Single substitutions in a minibinder directed at a Flavobacterium IPExxxVDY family protein

The target was an IPExxxVDY family protein from Flavobacterium sp.

Target sequence: MAIHRLYIDEFESTNYFLIAIHTNLEDFRLGYFINKSLDLELKKNPTDIPIESKEGKTNFARFEFNDENKAINWNLIENKSQIITQNKNSTIDLFADVKIQTLKKVYLLPEFKKVDFFLKVNYDDEIKISELINKLNKIEQISTIYQIDINNIKNKNNLIF

Starting minibinder sequence: MKKVEEYTEEEIEELLREFVKEYWADPDSEKVKEEEKLLQEYYVRNGRLKELDKYLEEKEKEQ

Here is the predicted structure of the unmutated complex.
Amino acid sequence: MAIHRLYIDEFESTNYFLIAIHTNLEDFRLGYFINKSLDLELKKNPTDIPIESKEGKTNFARFEFNDENKAINWNLIENKSQIITQNKNSTIDLFADVKIQTLKKVYLLPEFKKVDFFLKVNYDDEIKISELINKLNKIEQISTIYQIDINNIKNKNNLIF
Amino acid sequence: MKKVEEYTEEEIEELLREFVKEYWADPDSEKVKEEEKLLQEYYVRNGRLKELDKYLEEKEKEQ
Repeated sequence: MAIHRLYIDEFESTNYFLIAIHTNLEDFRLGYFINKSLDLELKKNPTDIPIESKEGKTNFARFEFNDENKAINWNLIENKSQIITQNKNSTIDLFADVKIQTLKKVYLLPEFKKVDFFLKVNYDDEIKISELINKLNKIEQISTIYQIDINNIKNKNNLIF
Repeated sequence: MKKVEEYTEEEIEELLREFVKEYWADPDSEKVKEEEKLLQEYYVRNGRLKELDKYLEEKEKEQ
């Protein structure tokens, strides 16, 4: 019955903005600058976002601030992670018990592979997204910031955590 | 320097005191920059950045 999935999506996806952030900053440095720019207290959430892919299980780090006074929940989320895979040498070298390790990039939202971080802003009241983006654009170490149209997200369930 | 998770609260407090002293002596030294980064990581990850800012503001006024 497809109805149950539609209800879940509607309840889980109400009233949020998703902001794409391109930067070479480490997650805690980006968190530092966002906290200063927006007067937040993003902190590492001990519960990463678990995603299962064909490459295996991956965890994506997130920093969270729940502003109860304004009824706004903030999540700074990694889009890029890595899985270490091990393969034995194939048929060419039967005498080597060497495990070849490769790093495979995995993405929280694979349709947006170039995005380094997302800032997900869940709100009850209206937020002036343009003011938010203007403040974030003042952060010199951020290359690009823009709002993602949530209707263009294919993997919306990966944002439910 | 070791990873931020390996520091005790006491070690972080000591590092913060030493950072302030060293910052006034030479804010551009590589050691000071590394200490600042580690302190930022600790305080951001633990949701204590405003506490760090307040401490640093108080130390600046003591100048």

All structures and binding outcomes described here were predicted by computation, and none was measured.

The Glu41Lys mutant was far less likely to bind than the starting design, by the model. Binder Glu41, in helix 2, had rested against the ring of target Phe28, whereas the lysine mutant could not be placed reliably on the target. The charge reversal may have been responsible, although the original contact involved no salt bridge and did not itself explain the loss.

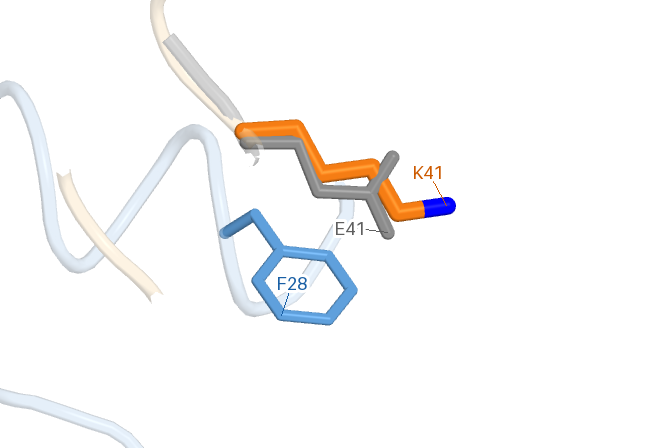
Glu41Lys beside target Phe28, with the old side chain in gray, the new one in orange and target residues in blue. Here and below, any dashes link polar atoms that lie close in one sampled model; the text goes by what most predictions agree on, which may be fewer bonds.

Arg45Asp also made predicted binding much less likely. In helix 2, binder Arg45 had formed a salt bridge with target Asp27, lain against target Lys44 and Phe63, and shared a backbone-to-backbone hydrogen bond with that lysine. No dependable complex emerged with aspartate, which is probably too short to cover the same surface and would bring a negative charge toward Asp27.

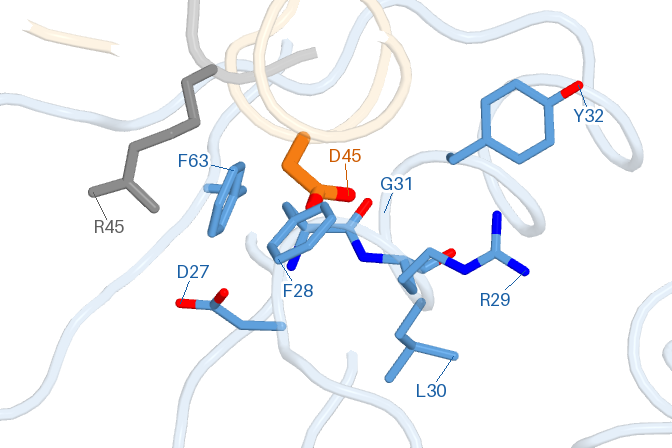
Arg45Asp laid onto the earlier design's pose, with target Asp27, Phe28, Arg29, Leu30, Gly31, Tyr32 and Phe63.

With Glu41Arg, the modelled likelihood of binding fell sharply. The contact between binder Glu41 and target Phe28 gave way to an uncertain arrangement of the two chains. Since lysine had behaved the same way, the position appeared to be unsuited to a long, positively charged side chain.

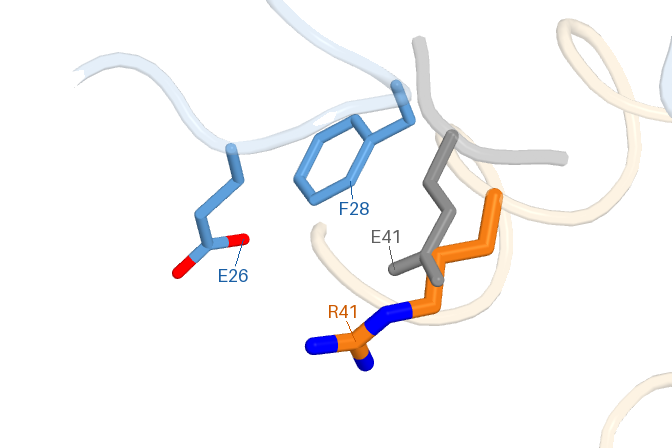
Glu41Arg near target Glu26 and Phe28.

The Arg45Lys mutant was about as likely to bind as the starting design, by the model, and was not carried forward. The lysine lost the salt bridge to target Asp27, but kept the backbone hydrogen bond to target Lys44, still lay along Lys44 and Phe63, and also reached Phe28. Taken with the aspartate result, this suggested that a long, basic side chain mattered more here than that particular salt bridge.

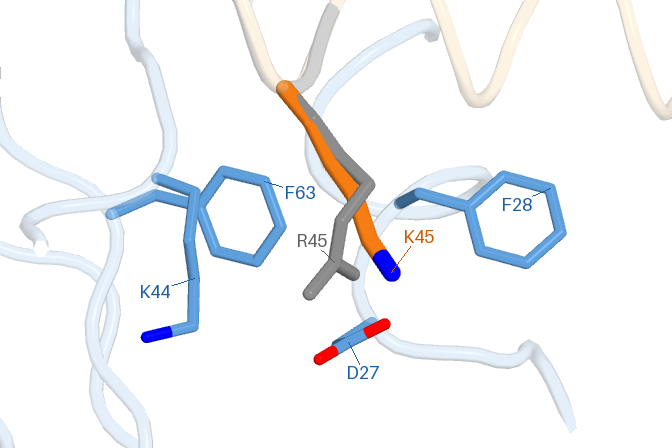
Arg45Lys with target Asp27, Phe28, Lys44 and Phe63.

Val44Ile left the binder far less likely to bind in the prediction. Binder Val44, in helix 2, had nestled against target Gly31, Tyr32 and Phe63, and the isoleucine mutant had no well-defined position on the target. Glycine, lacking a side chain, lets a neighbouring helix approach closely, so the space there may have been too tight for even one extra carbon.

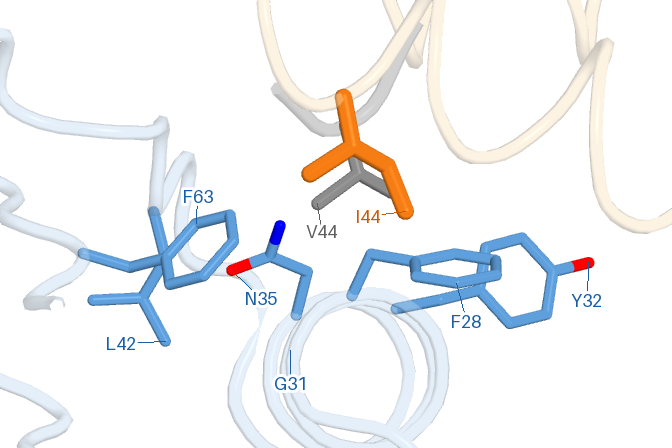
Val44Ile among target Phe28, Gly31, Tyr32, Asn35, Leu42 and Phe63.

The model rated the Lys50Asp mutant much less likely to bind. Binder Lys50, in helix 3, had made a salt bridge with target Asp39 and had met target Glu41 through both close contact and a backbone hydrogen bond. The mutant's placement was uncertain. An aspartate facing this acidic target loop would be expected to turn attraction into repulsion.

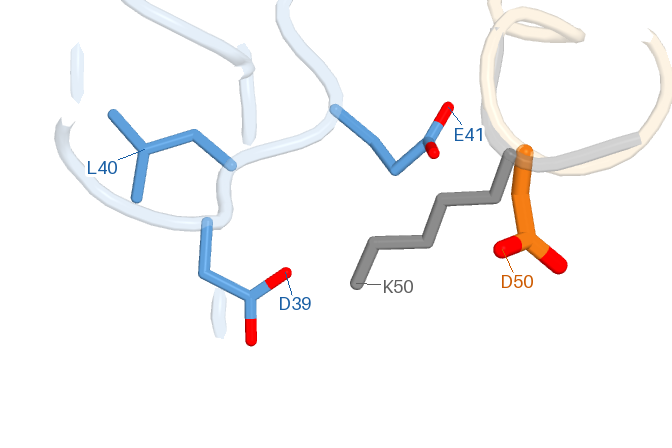
Lys50Asp beside target Asp39, Leu40 and Glu41.

For Arg48Asn, too, the predicted chance of binding dropped steeply. Binder Arg48, in helix 3, had only grazed target Glu41, yet no reliable complex was obtained with asparagine. So slight a contact did not account for the result; the arginine may have supplied a useful charge near the acidic loop or supported the binder's own structure.

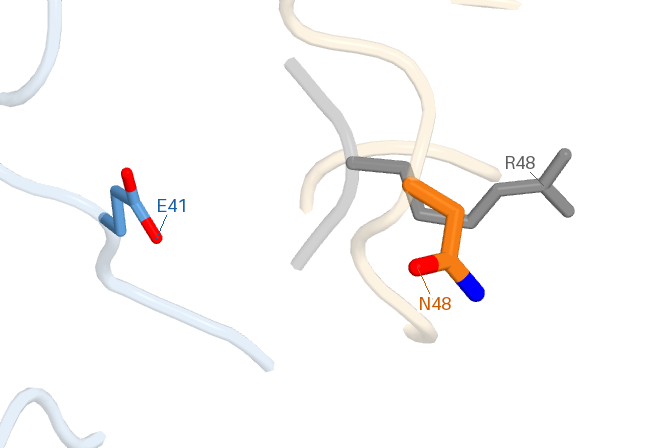
Arg48Asn near target Glu41.

The Gln40Phe mutant was far less likely to bind, by the model. Binder Gln40, in helix 2, had hydrogen-bonded to target Arg29 and leaned on target Tyr32. With phenylalanine, the chains could not be fitted together with any certainty. The hydrogen bond could no longer form, and a rigid ring may have been too bulky beside the target's own aromatic residues.

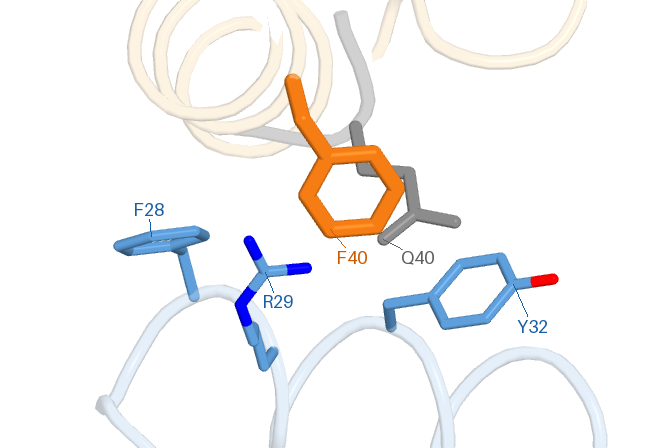
Gln40Phe with target Phe28, Arg29 and Tyr32.

Gln40Glu likewise made binding much less likely in the model. The glutamate turned the hydrogen bond with target Arg29 into a salt bridge, and binder Val44 gained contact with target Phe28, but position 40 no longer rested on target Tyr32. The new ion pair was evidently not enough, perhaps because a carboxylate is costly to strip of water next to an aromatic surface.

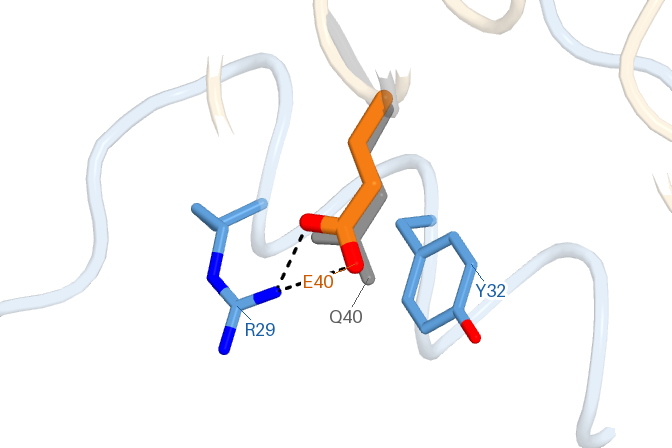
Gln40Glu with target Arg29 and Tyr32.

Predicted binding was also far less likely with Leu49Glu. Binder Leu49, in helix 3, had lain across target Tyr32, Asn35 and Lys36 and made a backbone hydrogen bond to target Glu41. The glutamate stayed against Tyr32 and Asn35 and hydrogen-bonded to the latter, but lost the Lys36 and Glu41 contacts. Elsewhere, binder Gln40 and Val44 gained contact with target Phe28, while Gln40 left Tyr32 and Val44 left Gly31 and Phe63. A negative charge near the acidic loop may have shifted the binder and unseated the valine.

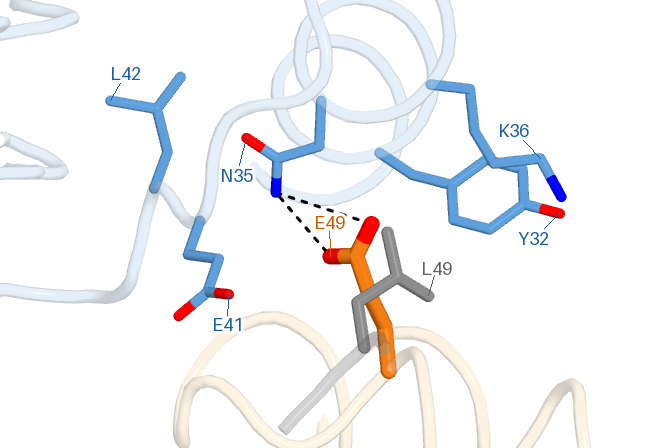
Leu49Glu among target Tyr32, Asn35, Lys36, Glu41 and Leu42.

The Gln40Ile mutant was more likely to bind, by the model, and replaced the starting design as the best design so far. Isoleucine gave up the hydrogen bond to target Arg29 but settled against both Phe28 and Tyr32, and binder Val44 also came into contact with Phe28. Set beside the phenylalanine and glutamate mutants, this suggested that the aromatic patch preferred a nonpolar side chain of moderate size, and that the bond to Arg29 was dispensable.

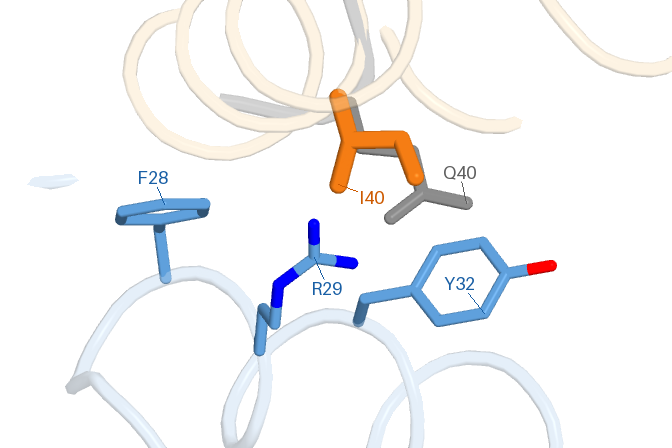
Gln40Ile with target Phe28, Arg29 and Tyr32.

Glu22Asp, made on the Gln40Ile design, left the predicted likelihood of binding essentially unchanged and was not retained. Binder position 22, in helix 1, had no persistent contact with the target as either residue. Shortening an acidic side chain away from the interface would be expected to matter little.

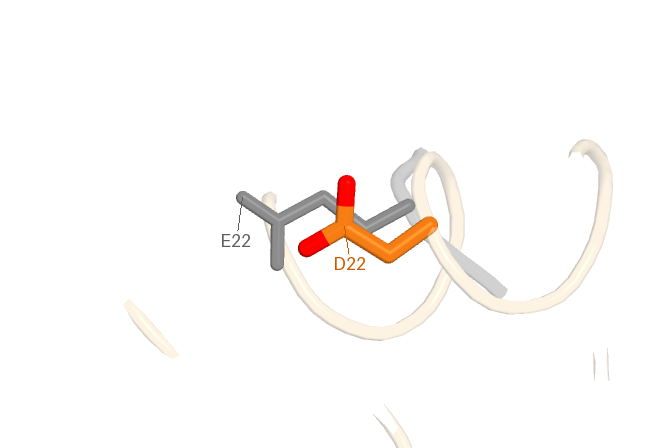
Glu22Asp, with no target residue close enough to be drawn.

Glu41Lys, now combined with Ile40, gave a mutant far less likely to bind than the best design so far, by the model. Binder Glu41 had still been resting on target Phe28, and with lysine the complex was again poorly defined. The added nonpolar contact next door thus did not appear to make a positive charge acceptable here.

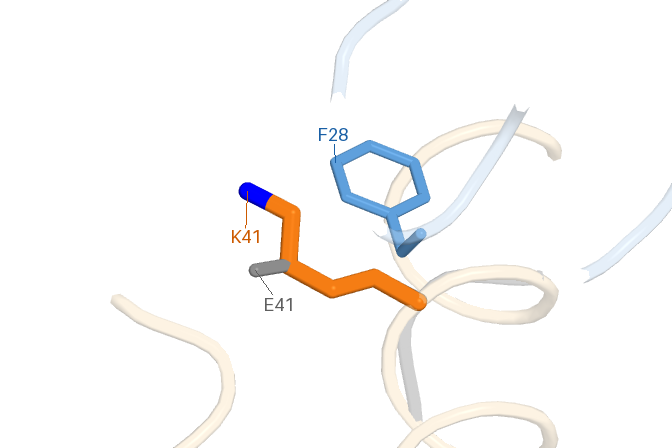
Glu41Lys laid onto the earlier design's pose, with target Phe28.

With Leu49Thr, the model found binding more likely, and Gln40Ile/Leu49Thr became the best design so far. Threonine lost the leucine's contact with target Lys36 but stayed against Tyr32 and Asn35, kept the backbone hydrogen bond to target Glu41, and added hydrogen bonds to Asn35 and Glu41. In addition, binder Glu36 formed a salt bridge with target Arg29, binder Arg48 a backbone hydrogen bond with target Glu41, and binder Asp53 a hydrogen bond with target Tyr32. Glutamate at position 49 had also bonded to Asn35, so that bond alone was an unlikely explanation. More probably, a small, uncharged side chain with a hydroxyl suited the acidic loop and let neighbouring residues settle closer.

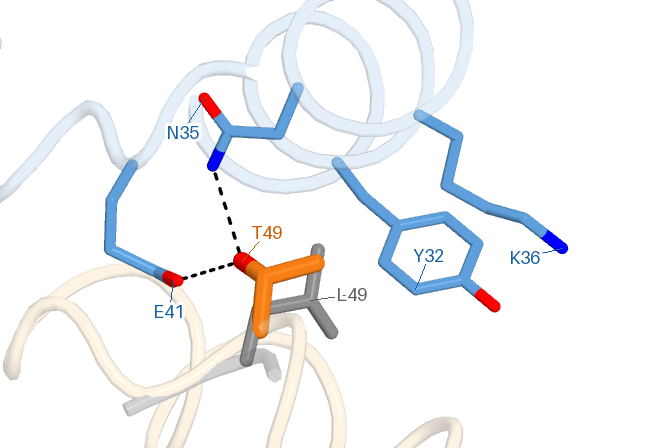
Leu49Thr with target Tyr32, Asn35, Lys36 and Glu41.

The Leu52Met mutant was neither more nor less likely to bind than the best design so far, within the model's estimate, and was set aside. Binder Leu52, in helix 3, had only brushed target Tyr32, whereas methionine made fuller contact with the ring. Any benefit may have been offset by the cost of ordering a more flexible side chain.

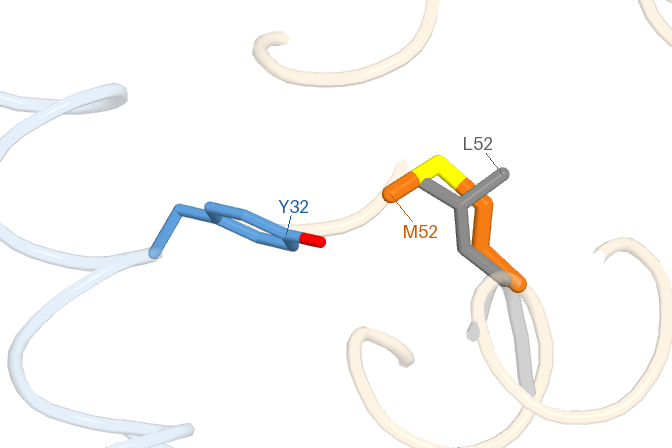
Leu52Met beside target Tyr32.

Lys37Arg made no appreciable difference to the modelled chance of binding and was not kept. At this position in binder helix 2, both residues formed a salt bridge with target Glu26 and lay against target Phe28. Either seemed able to provide a hydrocarbon stem for the ring and a positive tip for the carboxylate.

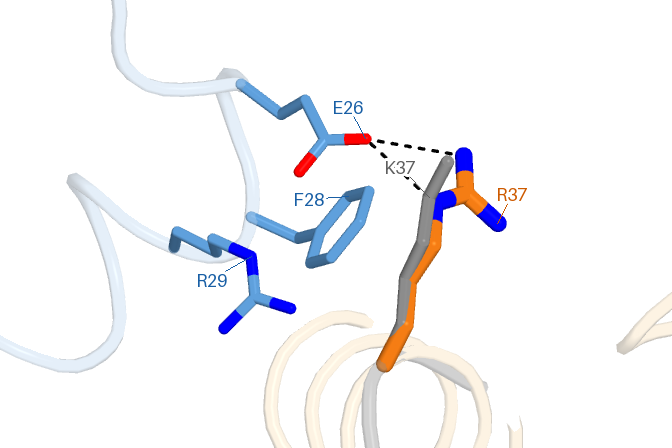
Lys37Arg with target Glu26, Phe28 and Arg29.

The best design overall was Gln40Ile/Leu49Thr. By the model, it was far more likely to bind than the starting design, and its interface was predicted with confidence.

Final minibinder sequence: MKKVEEYTEEEIEELLREFVKEYWADPDSEKVKEEEKLLIEYYVRNGRTKELDKYLEEKEKEQ

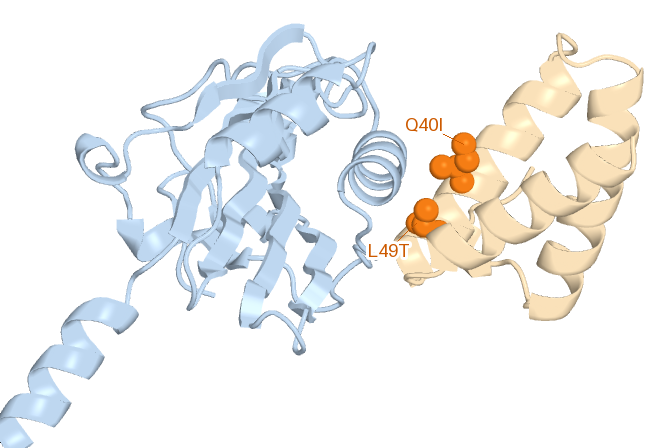
The whole final complex, with the target in pale blue, the binder in pale orange and the side chains that differ from the start as orange spheres.

Overall, the predictions favored a binder that covered the target's helical surface at Phe28, Gly31 and Tyr32, together with Phe63 on a strand, using closely fitting nonpolar side chains. Binder position 44 called for a small one, with valine preferred to isoleucine, and position 40 for a medium aliphatic one, with isoleucine against Tyr32 preferred to glutamine, phenylalanine or glutamate. At binder position 49, threonine was favored, combining contact with target Tyr32 and hydrogen bonds to target Asn35 and Glu41.

Around this core, the predictions favored long, basic side chains at binder position 37, facing target Glu26, and position 45, lying along target Lys44 and Phe63; lysine and arginine served about equally at both. They also favored keeping binder Arg48 and Lys50 toward the target's Asp39 to Glu41 loop, and binder Glu41 against target Phe28. Binder Glu36 and Asp53 paired with target Arg29 and Lys36, respectively, although neither was tested by substitution. The changes to avoid, by the model, were a positive charge at binder position 41, a negative charge at 40, 45, 49 or 50, asparagine at 48, an aromatic ring at 40 and extra bulk at 44.